Researcher: A tyrosine on one strand sits at the centre of this site, on a Rieske 2Fe-2S domain-containing protein from Myxococcota.

The target is: MPLRVRVCRIADVPVGEIRAFTVRGVTWPVIVVYVDGELVAVPGVCPHEDVALADGYLDGQAIICPAHAYRFDLHTGRCRHDAGLELRRYPITVIGDEIWVDLL

The starting nanobody is: EVQLVESGGGLVQPGGSLTLSCAASGSTISIYTMAWYRQAPGKKRELVAGLFVSGNAVYMDSVKGRFTISRDNAKNSVYLQMNSLRAEDTAVYYCAARLPGSGVGGFQYWGQGTLVTVSS

Co-folded model of the target and the binder:
């Protein structure tokens, strides 16, 4: 059974920018972004180094980690620079005007 | 609070070069993550180049090898050297700054933009 948590409202998500949301009971924030008109949710921590992804860049459908500028594809989670690294993507459920994600 | 002012935009022929400047005031840029964004009419604003506080630079794929971002802390300025310009580089270019560790993401400080037109 997935642990489903409320993250934010749809209106809180900017277009073309990284936005991180603190979620009660979750150590790292959840990042929610638009990619090609679709919402994507990922952990706010880089899989390469324990650093905040919110301090990086969004470049098209890639998020760029501040540690060594590693690029992670937001559709697939794959790292351009290291095939052994993956950025997990959280399933999203929209309920009314709220964005909920499955953490497990 | 940092204020950012871009300059150096203009009309240039394909294959030409331009240097954009972003002069900062109100705070030293050495503590900020810096970026150049651009927006062509009818298109989304997109990252062109970024410079982390560490000095690591990032580039969008279409400009890599042609554009160079740099910072001069003594002049409190950021630059974008643009070489081998193409028509698709036509856009308004914006300088942006973010203080790392804010935890929110996005860029808080933006210049007003400088227009680059690449036309034969």
């Amino acid at each position: 059974m997935p642990l489903r948590v409320r993250v934010c409202r749809i209106a809180d998500v900017p277009v073309g920018e990284i936005r991180a949301f603190t979620v009660r009971g979750v150590t790292w924030p959840v990042i929610v972004v638009y990619v090609d008109g679709e919402l994507v949710a990922v952990p706010g921590v880089c899989p390469h180094e324990d650093v905040a992804l919110a301090d990086g860049y969004l470049d098209g459908q890639a998020i760029i980690c501040p540690a060594h500028a590693y690029r992670f594809d937001l559709h697939t989670g794959r790292c351009r620079h290291d095939a052994g690294l993956e950025l997990r993507r959280y399933p999203i459920t929209v309920i009314g005007d709220e964005i909920w994600v499955d953490l497990l | 609070e940092v204020q950012l002012v871009e300059s150096g935009g203009g009309l240039v022929q394909p294959g030409g070069s331009l240097t954009l400047s972003c002069a900062a005031s109100g705070s030293t840029i050495s503590i900020y993550t810096m970026a150049w964004y651009r927006q062509a009419p009818g298109k989304k604003r997109e990252l062109v180049a970024g410079l982390f506080v560490s000095g690591n630079a990032v580039y969008m794929d279409s400009v890599k090898g042609r554009f160079t971002i740099s910072r001069d802390n003594a002049k409190n300025s950021v630059y974008l050297q643009m070489n081998s310009l193409r028509a698709e580089d036509t856009a308004v270019y914006y300088c942006a700054a973010r203080l790392p560790g804010s935890g929110v993401g996005g860029f808080q400080y933006w210049g007003q933009g400088t227009l680059v037109t690449v036309s034969s």

How do they meet?

Modeller: Target Y57 lies against binder T33, L47, F52, V58 and F107, and hydrogen-bonds to the backbone of M34 and L51. CDR3 reaches target I18, A20 and D55. Numbering is sequential, not by an antibody scheme. All structures and binding changes here are computed, not measured.

Researcher: M34L+V104Y in the binder: keep or toss?

Modeller: Keep; predicted binding improves, and this mutant becomes the template for further edits. In CDR1, L34 retains the backbone bond to target Y57. In CDR3, Y104 trades a backbone bond with target A20 for packing on R19. An aromatic ring suits arginine's flat end, but either edit could be responsible.

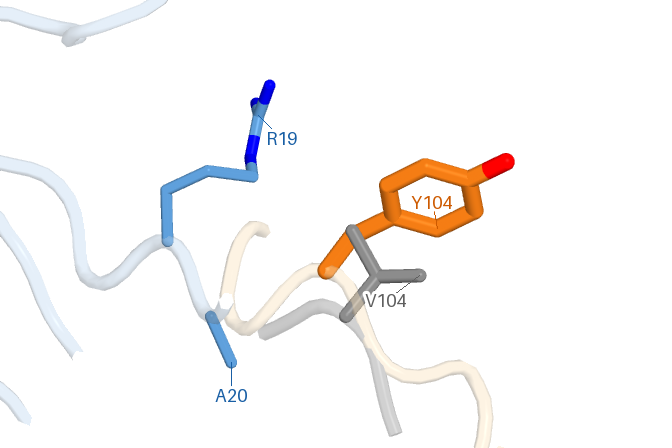
V104Y near target R19 and A20, with the old side chain gray, the new one orange and target residues blue. Here and below, any dashes link polar atoms that lie close in one sampled model; the text counts only contacts that most of the models share.

Researcher: What would you expect G105W to do to binding?

Modeller: Probably weaken it greatly. This CDR3 glycine only grazes target I18 and A54, and with tryptophan the binder cannot be placed reliably. The loop may need glycine's flexibility or lack room for the ring.

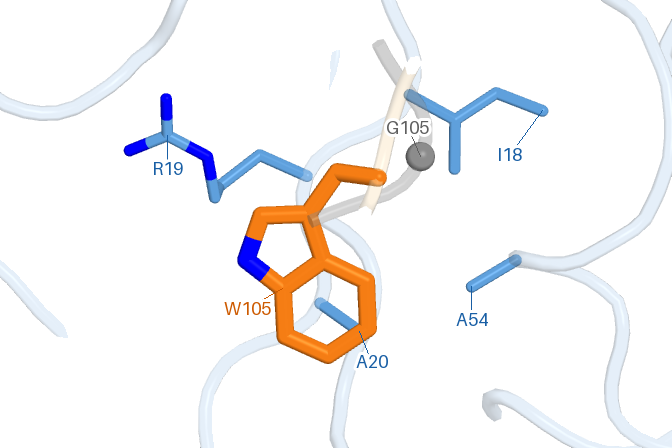
G105W near target I18, R19, A20 and A54.

Researcher: Is G103K+Y104I+G106A predicted to improve on the template?

Modeller: No, a step backward. In CDR3, position 103 still skims target A20, 104 still rests on R19, and 106 keeps its backbone bond to I18 while adding contact with E17. These contacts don't explain the decline.

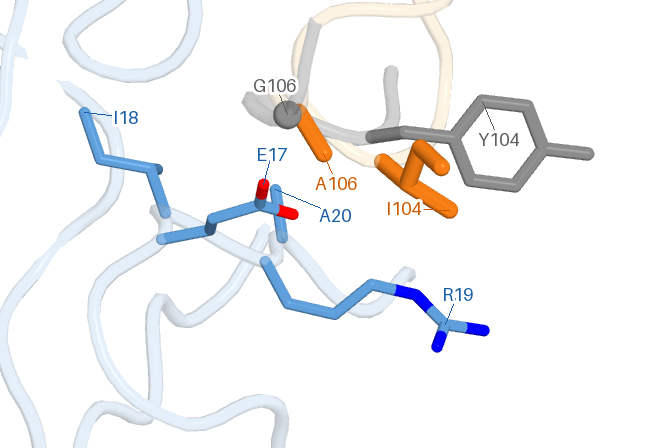
Y104I+G106A near target E17, I18, R19 and A20.

Researcher: L34M+G105A: keep or toss?

Modeller: Toss; predicted binding worsens sharply, with no dependable pose. Methionine makes the same backbone bond to target Y57 in the starting design, so I suspect the lost glycine, though this mutant doesn't separate the edits.

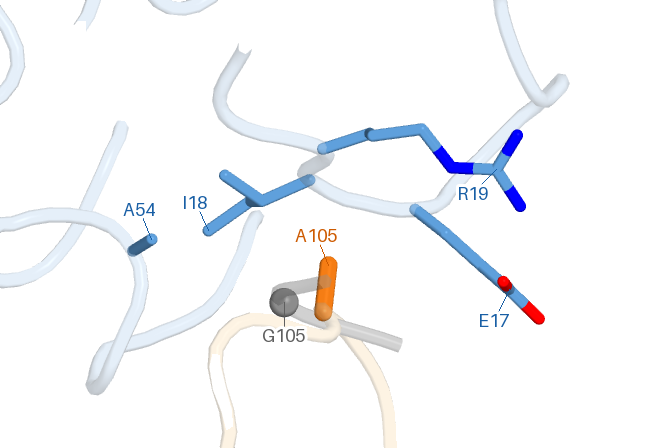
G105A near target E17, I18, R19 and A54.

Researcher: What should F52L+Y104L do to binding?

Modeller: Probably nothing, so the template stays. In CDR2, L52 keeps target Y57 and P66 and exchanges G56 for A69. L104 moves from target R19 to pack and bond with A20, while binder G103 gains a backbone bond to target D55. The trades may cancel out.

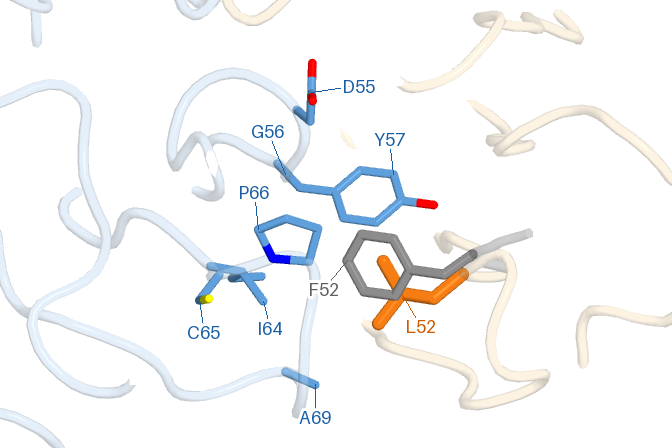
F52L near target G56, Y57, P66 and A69.

Researcher: Is V58E a predicted improvement?

Modeller: No, a long step backward. This CDR2 valine nestles against target Y57 and I64, and the mutant has no trustworthy placement. Burying a charge against those largely nonpolar side chains is probably costly.

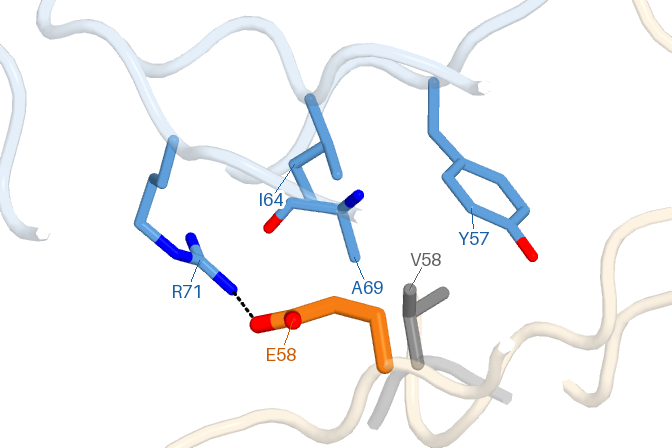
V58E near target Y57, I64, A69 and R71.

Researcher: Keep or toss G50Q+Y59A?

Modeller: Toss; modelled binding is far worse and the pose uncertain. In the template's CDR2, G50 brushes target Y57 and Y59 bonds to target R71 through its backbone. Alanine could still make that bond, so crowding by glutamine seems the likelier cause.

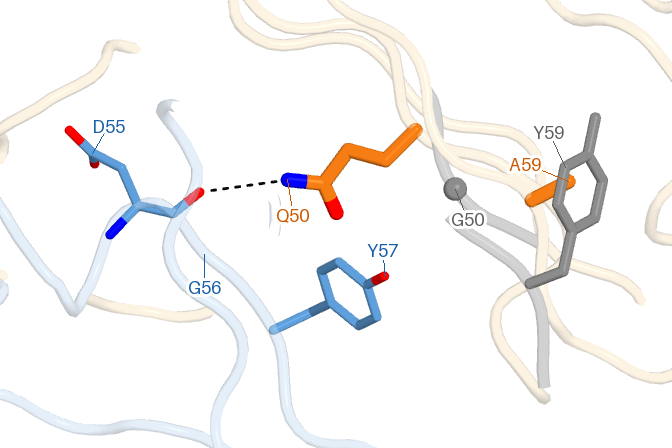
G50Q+Y59A with target D55, G56 and Y57.

Researcher: What do you expect from L34M+N56T+G105F?

Modeller: Much weaker predicted binding. N56 in CDR2 only skirts target H68 and A69, and the mutant's contacts can't be trusted. Another ring at 105 may be the trouble, but the other edits could contribute.

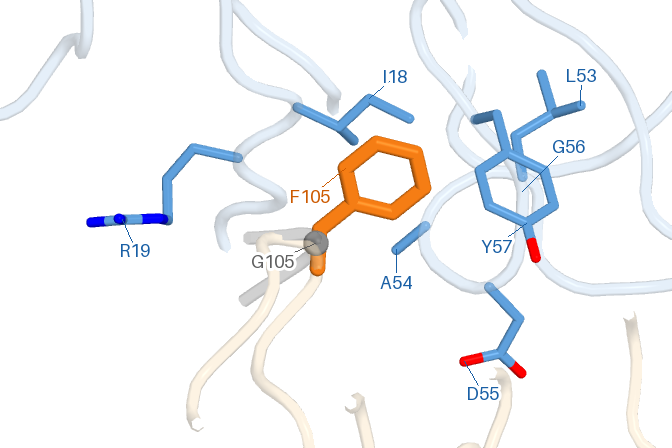
G105F laid onto the template's pose, near target I18, R19, A54 and D55.

Researcher: Is L51I+R98N+G105Y predicted to beat the template?

Modeller: No, it falls far behind, without a credible pose. Binder L51 bonds to target Y57 by its backbone, while R98 in CDR3 bonds to the backbone of target D55 and G56. Asparagine may be too short for that, and the ring at 105 is also suspect.

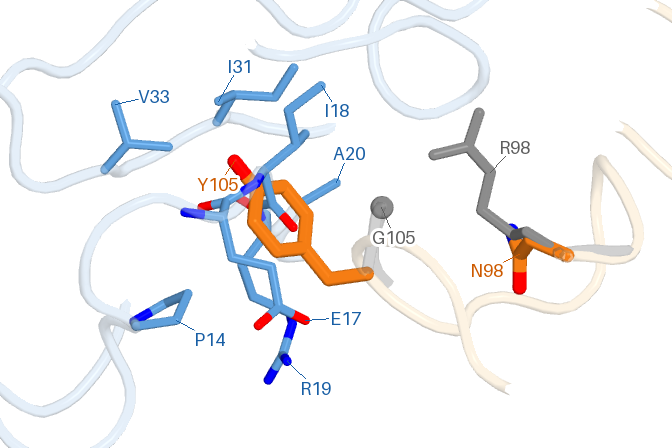
R98N+G105Y laid onto the template's pose, with target P14, E17, I18 and R19.

Researcher: N56I+Y59D+G105I: keep or toss?

Modeller: Keep; predicted binding improves, making this the template. I56 now rests on target H68, I105 meets target P14 and R19, and binder D59 retains the backbone bond to target R71, whose charge may suit it. Binder F52 and M60 gain contact with target I64, and M60 with the target's own D59. Against that, binder R98 and Y104 lose their packing on target D55 and R19 respectively, and G106 its bond to I18. No single edit can take the credit.

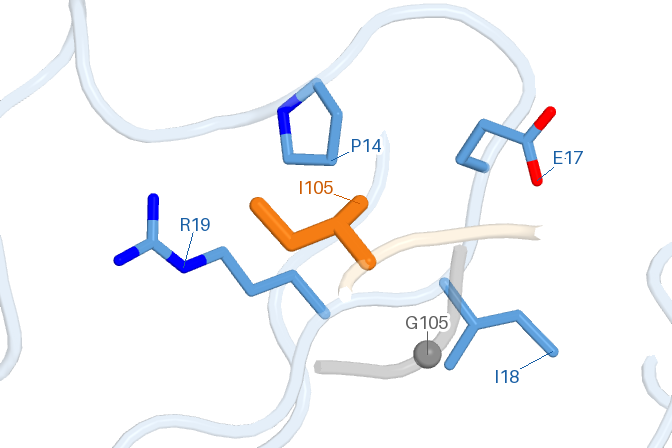
G105I near target P14, E17, I18 and R19, with the old binder laid onto the mutant's pose.

Researcher: What would L34M+D59Y+I105L do to binding?

Modeller: I expect it to weaken greatly. The backbone bonds at 34 and 59 persist, L105 bonds to target I18 and lies against I18, R19, A20 and A54, and binder R98 regains target D55. But binder F52 loses target I64, I56 loses H68, and M60 loses target D59. Those losses may outweigh the added CDR3 contact.

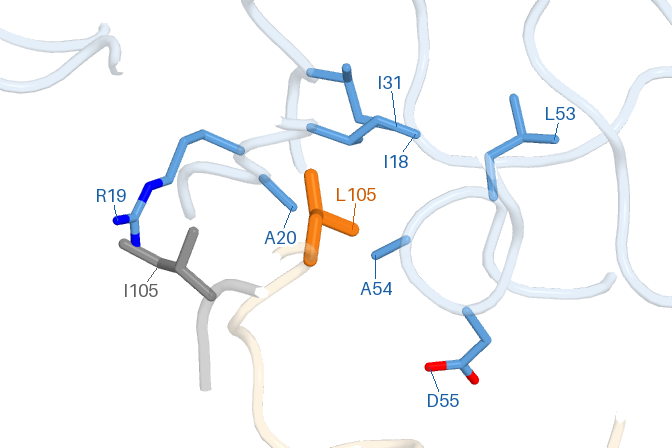
I105L near target I18, R19, A20 and A54.

Researcher: Is G50W+R98M+I105Q a predicted improvement?

Modeller: No, a large step backward, with no reliable pose. In this template R98 only brushes target A54 and D55. Tryptophan may crowd target Y57, and glutamine may suit target P14 less than isoleucine does.

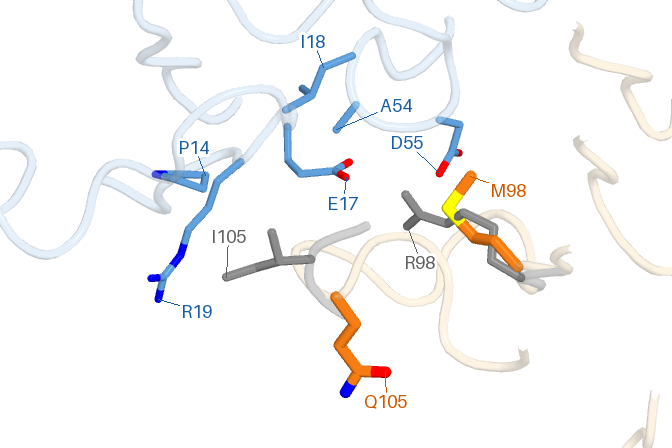
R98M+I105Q laid onto the template's pose, near target P14, R19, A54 and D55.

Researcher: T33W+L34I+A35I: keep or toss?

Modeller: Toss; computed binding drops steeply and the placement is doubtful. All three CDR1 positions adjoin target Y57: T33 packs, L34 bonds and A35 lightly touches. Extra bulk plausibly squeezes the tyrosine out.

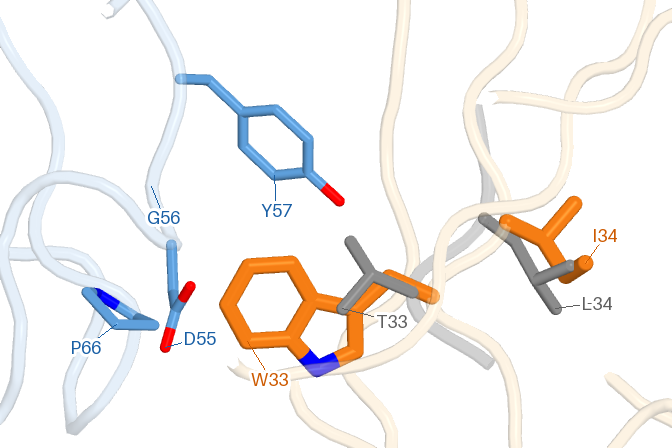
T33W+L34I near target G56, Y57 and P66.

Researcher: What do you expect G50P+D59E to do to binding?

Modeller: Probably weaken it severely; no convincing pose emerges. Glutamate preserves the charge near target R71, whereas proline could distort the binder strand beside target Y57, making it the stronger suspect.

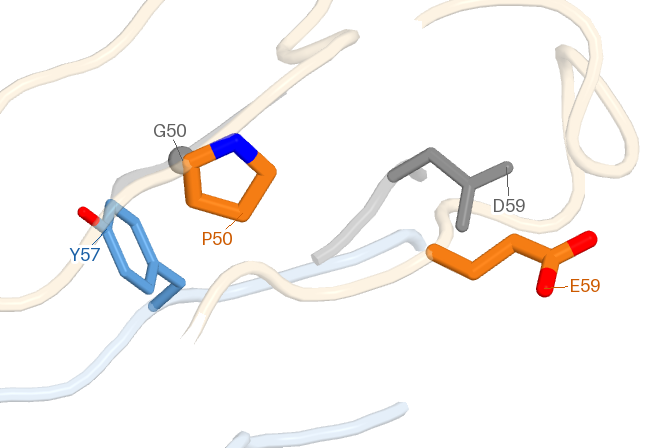
G50P+D59E with target Y57.

Researcher: Is G50Y alone predicted to improve on the template?

Modeller: No, it is far worse, with no dependable placement. Here the edit at 50 is isolated. Glycine's faint contact with target Y57 probably reflects space that a side chain would block.

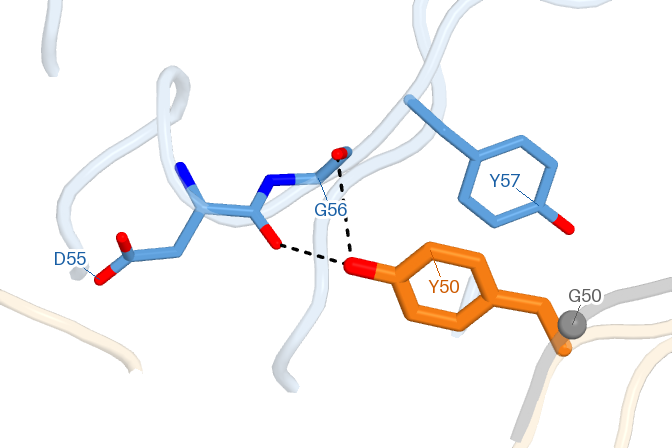
G50Y near target D55, G56 and Y57.

Researcher: Keep or toss G50K+I56V+D59I?

Modeller: Toss; predicted binding is much worse and the new contacts are uncertain. The mutant trims the side chain on target H68 and removes a charge near R71, but filling the space beside Y57 may be enough to explain it.

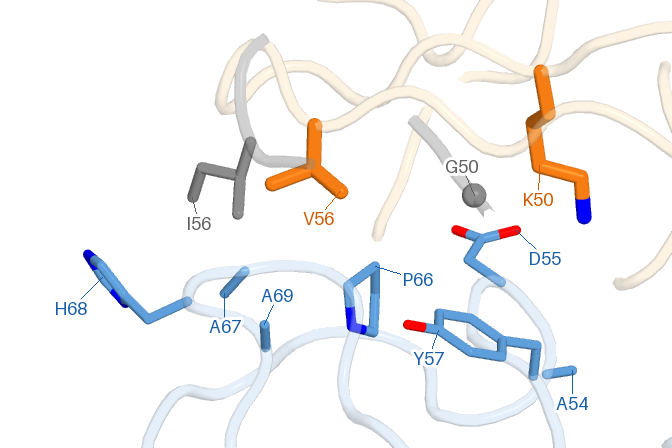
G50K+I56V near target Y57, H68 and A69.

Researcher: What would you expect I105G to do to binding?

Modeller: Probably strengthen it, so it becomes the template. G105 gives up packing on target P14 and R19 for a backbone bond with I18. Binder G103 now bonds to target A20 and Y104 to E17, and P100 meets D55, although I56 leaves H68. Glycine seems to let the loop settle. That suggests the earlier gain comes from N56I+Y59D, despite the isoleucine at 105.

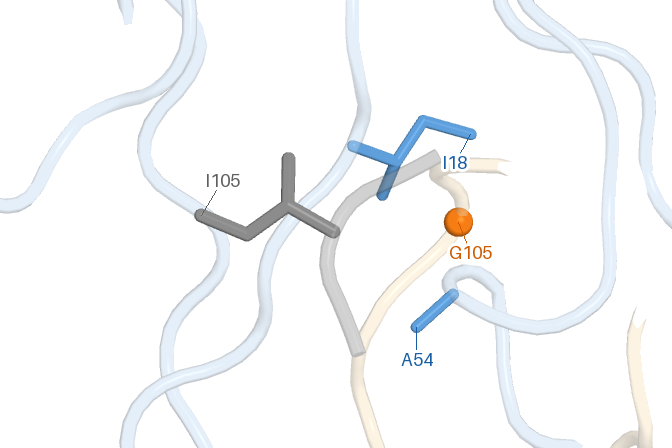
I105G near target I18 and A54, with the old binder laid onto the mutant's pose.

Researcher: Which design ranks highest overall?

Modeller: This one, carrying M34L+N56I+Y59D+V104Y. It is predicted to bind far better than the start, with a confidently modelled interface.

Its sequence is: EVQLVESGGGLVQPGGSLTLSCAASGSTISIYTLAWYRQAPGKKRELVAGLFVSGIAVDMDSVKGRFTISRDNAKNSVYLQMNSLRAEDTAVYYCAARLPGSGYGGFQYWGQGTLVTVSS

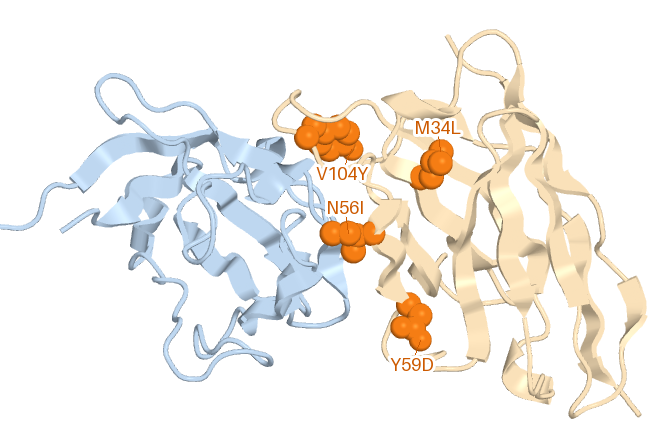
The final complex, target pale blue and binder pale orange, with side chains that differ from the start as orange spheres.

Researcher: What does this target want from a binder?

Modeller: The predictions favor a snug pocket for target Y57, lined by binder T33, L47, F52, V58 and F107, with backbone bonds from L34 and L51. Position 50 is best left as glycine and 58 nonpolar, while leucine at 52 is tolerated alongside Y104L.

Nearby, they favor binder I56 and D59 as a pair, M60 against target I64, and acidic D61 forming salt bridges with target R71 and R80. In CDR3, they favor R98, P100 and G101 around target D55, tyrosine at 104 against target P14, E17 and R19, and glycines at 103 and 105 bonding to the target's backbone.

They argue against added bulk around the tyrosine pocket, a negative charge at 58, and side chains at 105, especially rings: even isoleucine there ranks below glycine.